# Side-chain swaps in a nanobody against SinR

SinR is a bacterial transcriptional regulator of the helix-turn-helix type.

Target sequence: MIFLDALGKRIRELRNDRGIAQEDFAHARGLNRSYMGSVERGERNVSAINLKKMADALGVSVNSLFNQIK

Starting nanobody: QVQLQESGGGLVQSGGSLRLSCAASRNISSLEYMGWYRQAPGNQRELVASINSDGVIQYVDSVKGRFTISRDIAENTVYLQMNSLNPEDTAVYYCKGVELIRLIWYPYWGKGTQVTVSS

Backbone model:
Amino acid sequence: MIFLDALGKRIRELRNDRGIAQEDFAHARGLNRSYMGSVERGERNVSAINLKKMADALGVSVNSLFNQIK
Amino acid sequence: QVQLQESGGGLVQSGGSLRLSCAASRNISSLEYMGWYRQAPGNQRELVASINSDGVIQYVDSVKGRFTISRDIAENTVYLQMNSLNPEDTAVYYCKGVELIRLIWYPYWGKGTQVTVSS
């Protein structure tokens, strides 16, 4: 799915740019590593609450996670 | 900088219990999460349990119902209560903490404590 692929890629890029291990990112946000991997691969729909948690940890607005997705 | 010191490891018979402690050098409420990892000989270090700043807890499936992670913010200490131990739980147990300062993520590890479960 193009939307989830773009969202997952954006999250992964932001996390990687900051040098954050996927497992650390997941556990800091109350998620497990398998869930986080699925999100980044575009295989899982993400709740608004979880997007907010991810955006906060990345230091970006929730809105910015969608800027590259139309 | 956060220093983490594990204690409470040792030798225990199968079916027994141990309680691990991880004392932190400063306020653990500011850490994004803390957790316990373990490494058996020949294996990669694996997560056992974690607790984040909101109190959300995760366990690996093999320890659910047997292990309990908890924390005492006033004591700056995280605990792992390990019940119904079996020989497969034999490993070095490590405390981990992760801090987020100005968008930079800092992982901290303890030096480990040995847990040995005899059959």

The site on SinR is mostly helical. It includes acidic E23 and D24, the ring of H27, small A28 and basic R29, followed by a loop from G30 to N32. Target residues R18, I20, K53 and D56 to G59 complete it.

Numbering runs sequentially along each chain and follows no antibody scheme. Swaps are always in the binder, and each variant is built on the best design so far, called the reference. All structures and binding outcomes here come from computation, not measurement.

## V56I/V98A

What happens when one valine grows in CDR2 and another shrinks in CDR3?

The variant underperforms in silico. In the reference, binder V56 rests on target G30, and binder V98 on target D24. Alanine may leave a gap beside D24, but the variant has no reliable modelled pose to confirm this.

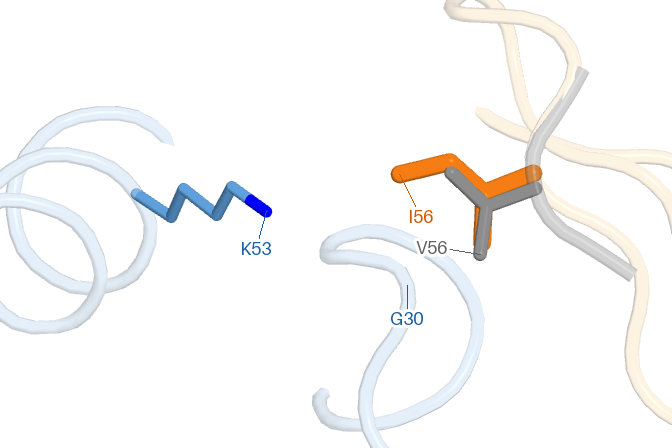
V56I beside target G30 and K53, with the old side chain in gray, the new one in orange and target residues in blue. The close-ups each come from a single predicted structure, whose polar contacts are dashed; a bond that most other predictions lack is treated as absent in the text.

## K96G/L100F

How does CDR3 respond to glycine at 96 and phenylalanine at 100?

The pair is expected to reduce affinity. Binder K96 forms a salt bridge with target D24, while binder L100 only grazes target A57. The new contacts are uncertain, but glycine cannot supply the positive charge, which makes that loss a plausible cause.

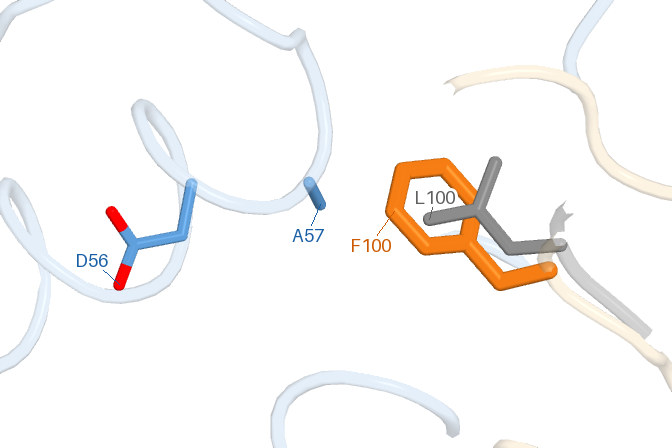
L100F near target D56 and A57, overlaid on the reference pose.

## E32W/S50K

What do tryptophan at 32 in CDR1 and lysine at 50 in CDR2 bring?

Together they underperform in silico. Binder E32 lies against target A28 and pairs with target R29, and binder S50 hydrogen-bonds to target H27. No clear pose emerges for the variant. Tryptophan gives up the charge pair, and either larger side chain could crowd the helix.

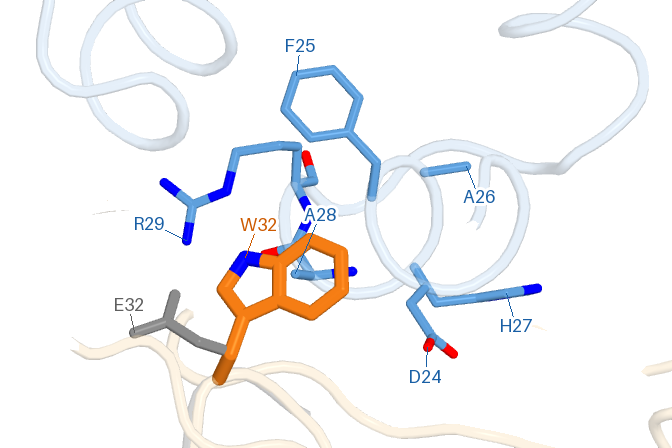
E32W superimposed on the reference pose, with target D24 through R29.

## S50K/N52D

How does CDR2 fare with lysine at 50 and aspartate at 52?

Reduced affinity is expected, so the starting design remains the reference. Binder S50 hydrogen-bonds to target H27, and binder N52 to the backbone of target A28. If the asparagine donates that bond, aspartate could not replace it, although the variant's placement is too uncertain to tell.

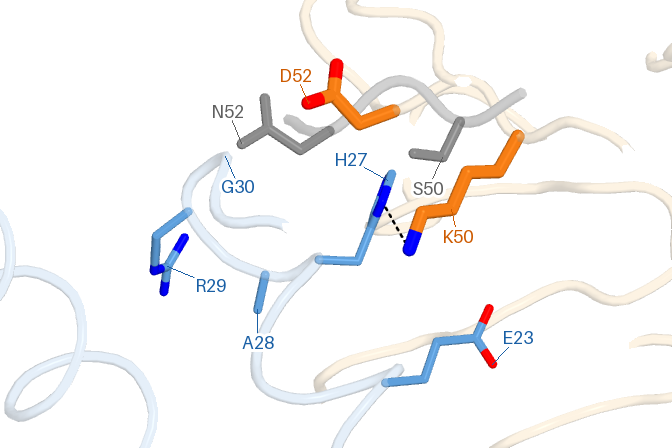
N52D and S50K with target E23 and H27 through G30.

## V56I/L100S

What follows from isoleucine at 56 in CDR2 and serine at 100 in CDR3?

This variant outperforms in silico and becomes the reference. Binder I56 sits on target G30 as valine did, while binder S100 gives up leucine's faint touch on target A57. Elsewhere, target H27 loses its hydrogen bond from binder S50 and its packing with binder Q58.

These contacts do not explain the gain, though replacing a little-used greasy side chain with a polar one may help. Since V56I is acceptable here, V98A becomes the likelier liability in V56I/V98A.

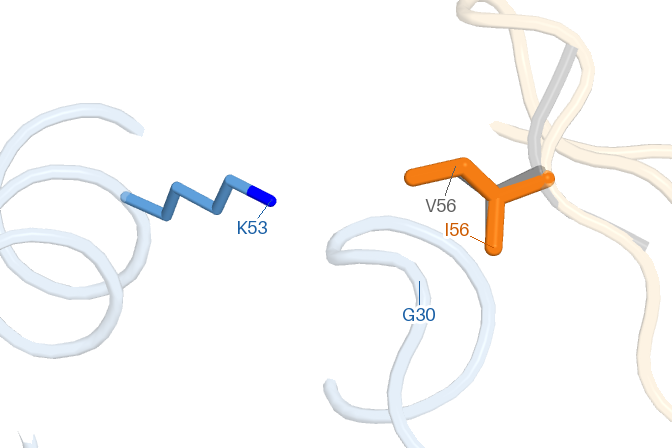
V56I next to target G30 and K53.

## Y33A/V98A/L103I

What if CDR1 position 33 and CDR3 position 98 become alanine, with isoleucine at 103?

The swaps are expected to reduce affinity sharply. Binder Y33 hydrogen-bonds to target D24 and spreads over D24, H27 and A28. Binder V98 also meets target D24, and binder L103 touches target G59. The variant cannot be placed reliably, perhaps because two alanines leave too little surface against the helix.

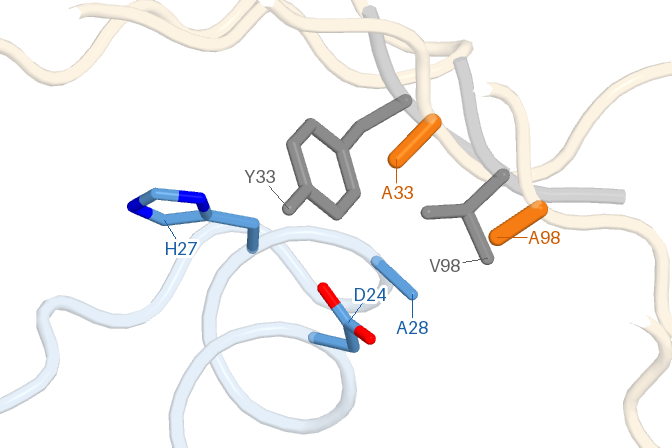
Y33A and V98A facing target D24, H27 and A28.

## Y33N/N52T/Q58L

How do asparagine at 33, threonine at 52 and leucine at 58 compare with the reference?

They underperform by a wide margin in silico, with no dependable pose. The binder loses the Y33 ring that covers the target helix. It also loses two CDR2 amides, N52 and Q58, which bond to the target backbone at A28 and G30 respectively. Any of these losses could contribute.

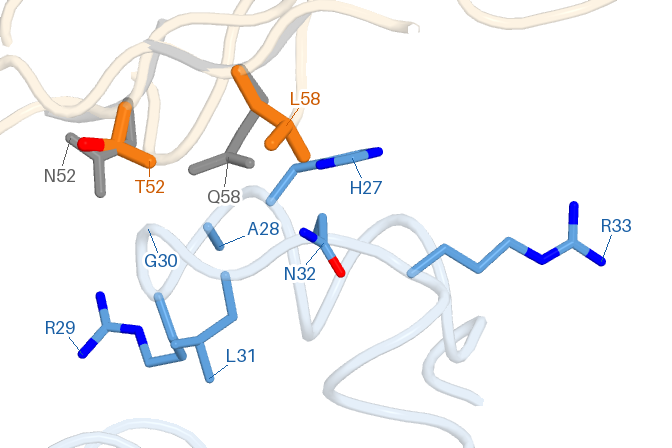
Q58L and N52T laid onto the reference pose, near target H27 through R33.

## D54E/W105S

What comes of a longer acid at 54 in CDR2 and a serine at 105 in CDR3?

The combination is expected to enhance affinity, and both swaps carry forward. Binder D54 has no stable partner, whereas E54 forms a salt bridge with target K53, presumably thanks to its extra methylene. Binder W105 covers target I20, D24, F25, A28 and A57, and serine keeps only I20.

The new charge pair may outweigh the lost packing, or tryptophan may fit less comfortably than its many contacts suggest. This variant cannot separate the two possibilities.

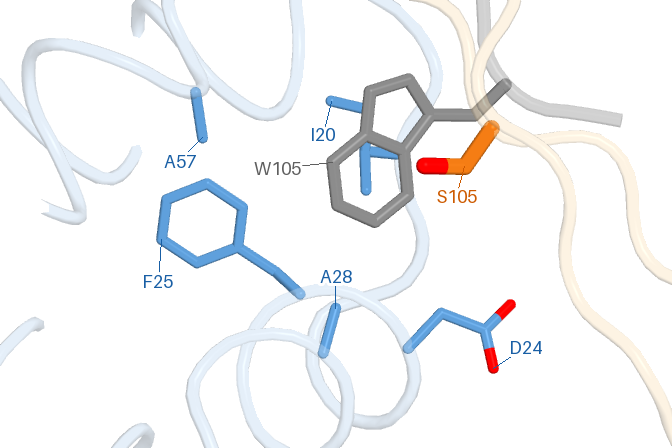
W105S among target I20, D24, F25, A28 and A57.

## Y33D/S105M

Where do aspartate at 33 and methionine at 105 leave the design?

It underperforms heavily in silico. Binder Y33 hydrogen-bonds to target D24, so aspartate would both remove the ring and set one acid near another. Methionine replaces binder S105 beside target I20, but without a trustworthy pose its effect is unknown.

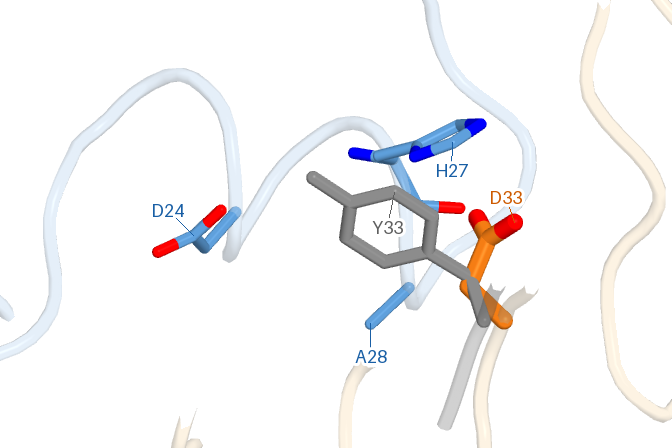
Y33D opposite target D24, H27 and A28.

## S50R/I101V

What is the effect of arginine at 50 in CDR2 with valine at 101 in CDR3?

A large reduction in affinity is expected. In the reference, binder S50 only brushes target H27, and binder I101 has no lasting contact, so lost contacts explain little. The variant's pose is unresolved. Arginine may lack room among its present neighbours, or I101 may help shape CDR3.

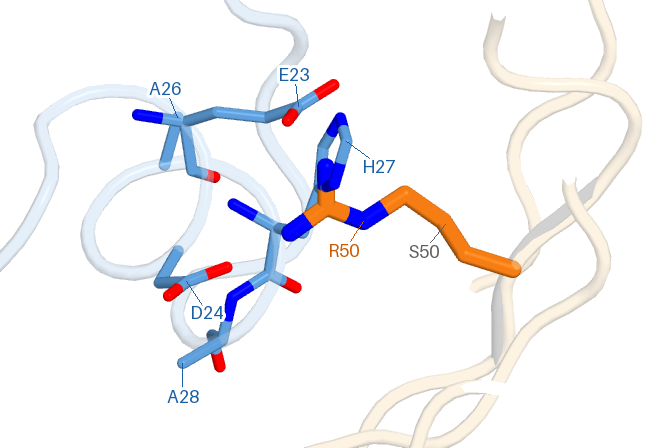
S50R overlaid on the reference pose, with target E23, D24 and A26 through A28.

## S50R/Q58G/L103Y

How does arginine at 50 fare alongside glycine at 58 and tyrosine at 103?

The trio outperforms in silico and is the new reference. Binder R50 lies against target H27, which serine hardly reached. Binder G58 gives up glutamine's backbone hydrogen bond to target G30 and its contact with target L31. In CDR3, Y103 extends leucine's contact with target G59 to L58 as well.

Because S50R also appears in a much poorer variant, its value seems to depend on context. Removing the side chain at 58 may make room for it, or the tyrosine may supply much of the gain.

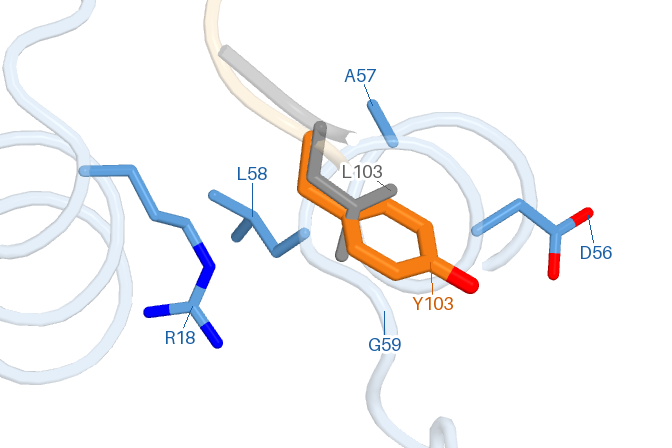
L103Y with target R18 and D56 through G59.

## R50D/N52D

What happens with aspartates at both 50 and 52 in CDR2?

They are expected to reduce affinity greatly. Binder R50 leans on target H27, and binder N52 both touches target A28 and bonds to its backbone. No convincing pose is found for the variant. Two short acids would plausibly lose that packing and sit poorly near backbone carbonyls.

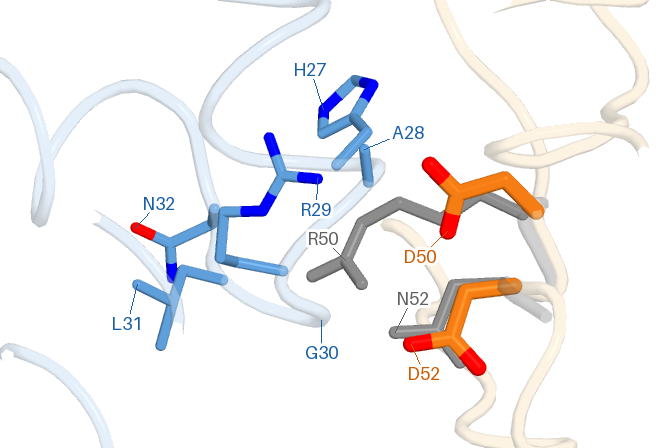
R50D and N52D superimposed on the reference pose, beside target H27 through N32.

## N52S/S105G

What results from trimming position 52 to serine and position 105 to glycine?

In silico, the variant underperforms severely, and its contacts cannot be assigned. Serine may be too short to reproduce the bond from binder N52 to the backbone of target A28. Glycine removes the binder S105 side chain beside target I20 and could also loosen CDR3.

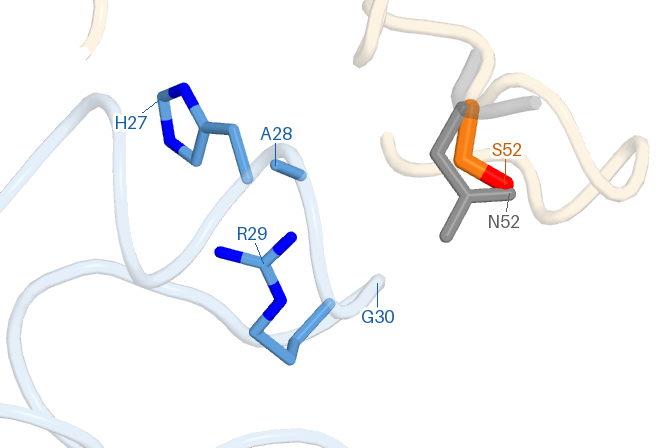
N52S laid onto the reference pose, with target H27 through G30.

## Y103L/I104T

How do leucine at 103 and threonine at 104 serve CDR3?

These swaps are expected to reduce affinity, so the reference stands. Binder L103 keeps target G59 but loses tyrosine's contact with target L58. Binder T104 gains a hydrogen bond to the backbone of target R18, a residue that isoleucine only skims. The added bond apparently does not make up for the smaller side chains.

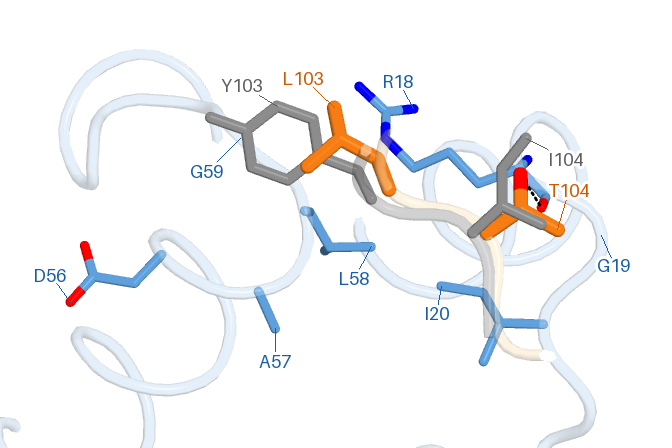
Y103L and I104T near target R18 through I20 and D56 through G59.

## E32Q/Y33H/R50L

What if CDR1 takes glutamine at 32 and histidine at 33, and CDR2 takes leucine at 50?

The result strongly underperforms in silico and has no settled pose. Glutamine cannot keep the salt bridge from binder E32 to target R29. Histidine may not span the hydrogen bonds that binder Y33 now makes to target D24 and H27. Leucine replaces arginine against that same H27, so the cause could lie with any of the three.

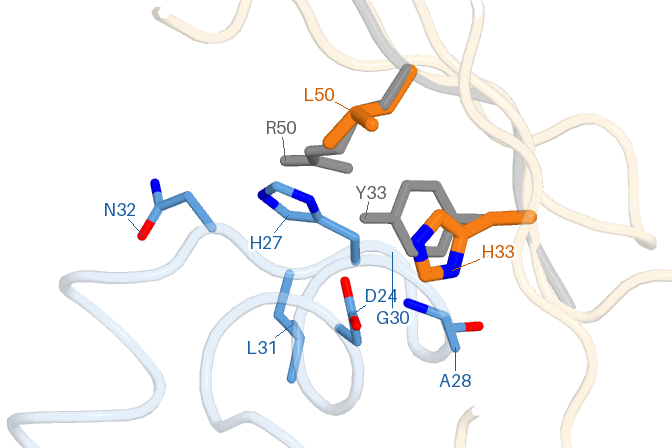
Y33H and R50L overlaid on the reference pose, with target D24, H27, A28 and G30 through N32.

## N52D/E54P/Y103F

How does the design respond to aspartate at 52, proline at 54 and phenylalanine at 103?

Affinity is expected to be much reduced. Proline removes the salt bridge from binder E54 to target K53 and may distort CDR2, while aspartate threatens the backbone bond to target A28. Phenylalanine keeps a ring that could still meet target L58 and G59, but the modelled placement is too doubtful to say.

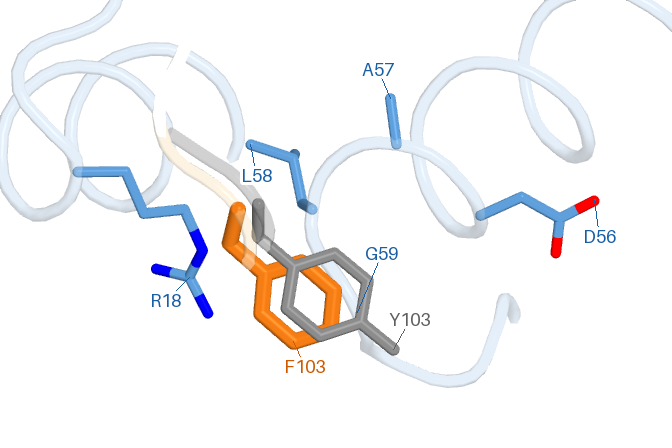
Y103F superimposed on the reference pose, near target R18 and D56 through G59.

## Y33N/Y103F

What follows when the tyrosines at 33 and 103 become asparagine and phenylalanine?

The variant underperforms greatly in silico, with no reliable pose. Binder Y103, which rests on target L58 and G59, loses only its hydroxyl. Binder Y33 loses the whole ring that covers target D24, H27 and A28. That seems the likelier cause, although neither swap is tested alone.

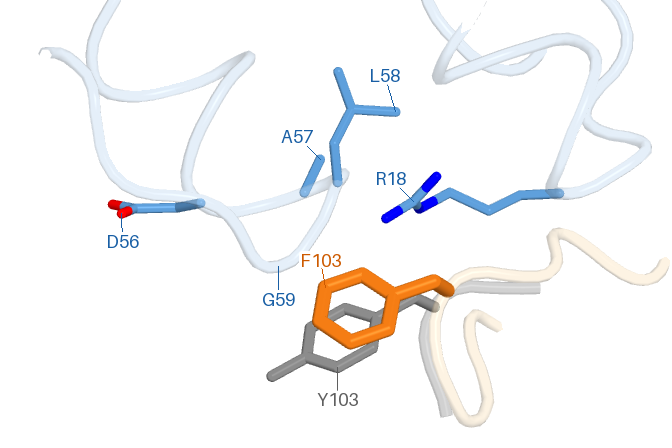
Y103F laid onto the reference pose, beside target R18 and D56 through G59.

## What SinR wants from a binder

The best design overall is the one reached with S50R/Q58G/L103Y, and in full it carries S50R/D54E/V56I/Q58G/L100S/L103Y/W105S. It far outperforms the starting nanobody in silico, and its interface is predicted with moderate confidence.

Final sequence: QVQLQESGGGLVQSGGSLRLSCAASRNISSLEYMGWYRQAPGNQRELVARINSEGIIGYVDSVKGRFTISRDIAENTVYLQMNSLNPEDTAVYYCKGVESIRYISYPYWGKGTQVTVSS

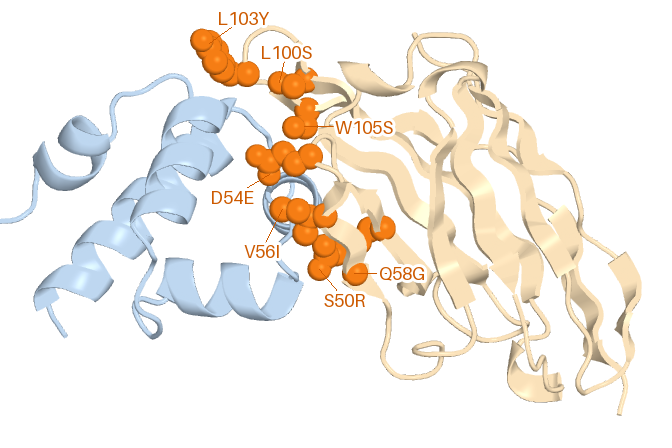
The final complex, with the target in pale blue, the binder in pale orange and side chains that differ from the start as orange spheres.

The predictions favor a tyrosine at binder position 33, covering target D24, H27 and A28, and an asparagine at 52, bonded to the target backbone at A28. Every variant that replaces either one underperforms, though always with other swaps present, so individual roles remain inferences.

Around this centre, the models favor complementary charges: binder E32 with target R29, binder E54 with target K53, and binder K96 with target E23 and D24. The binder's framework residues Y37 and L47, never varied, meet target E23 and H27 respectively. Further packing comes from binder R50 on target H27, binder I56 on target G30, binder V98 on target D24, and the aromatic binder Y103 on target L58 and G59. Small residues are accommodated at binder positions 58, 100 and 105.

The predictions argue against shrinking the binder's Y33 or V98, placing acids at 33, 50 or 52, and removing its salt bridges. A long basic side chain at 50 also calls for care, since it is favored only as arginine accompanied by G58 and Y103.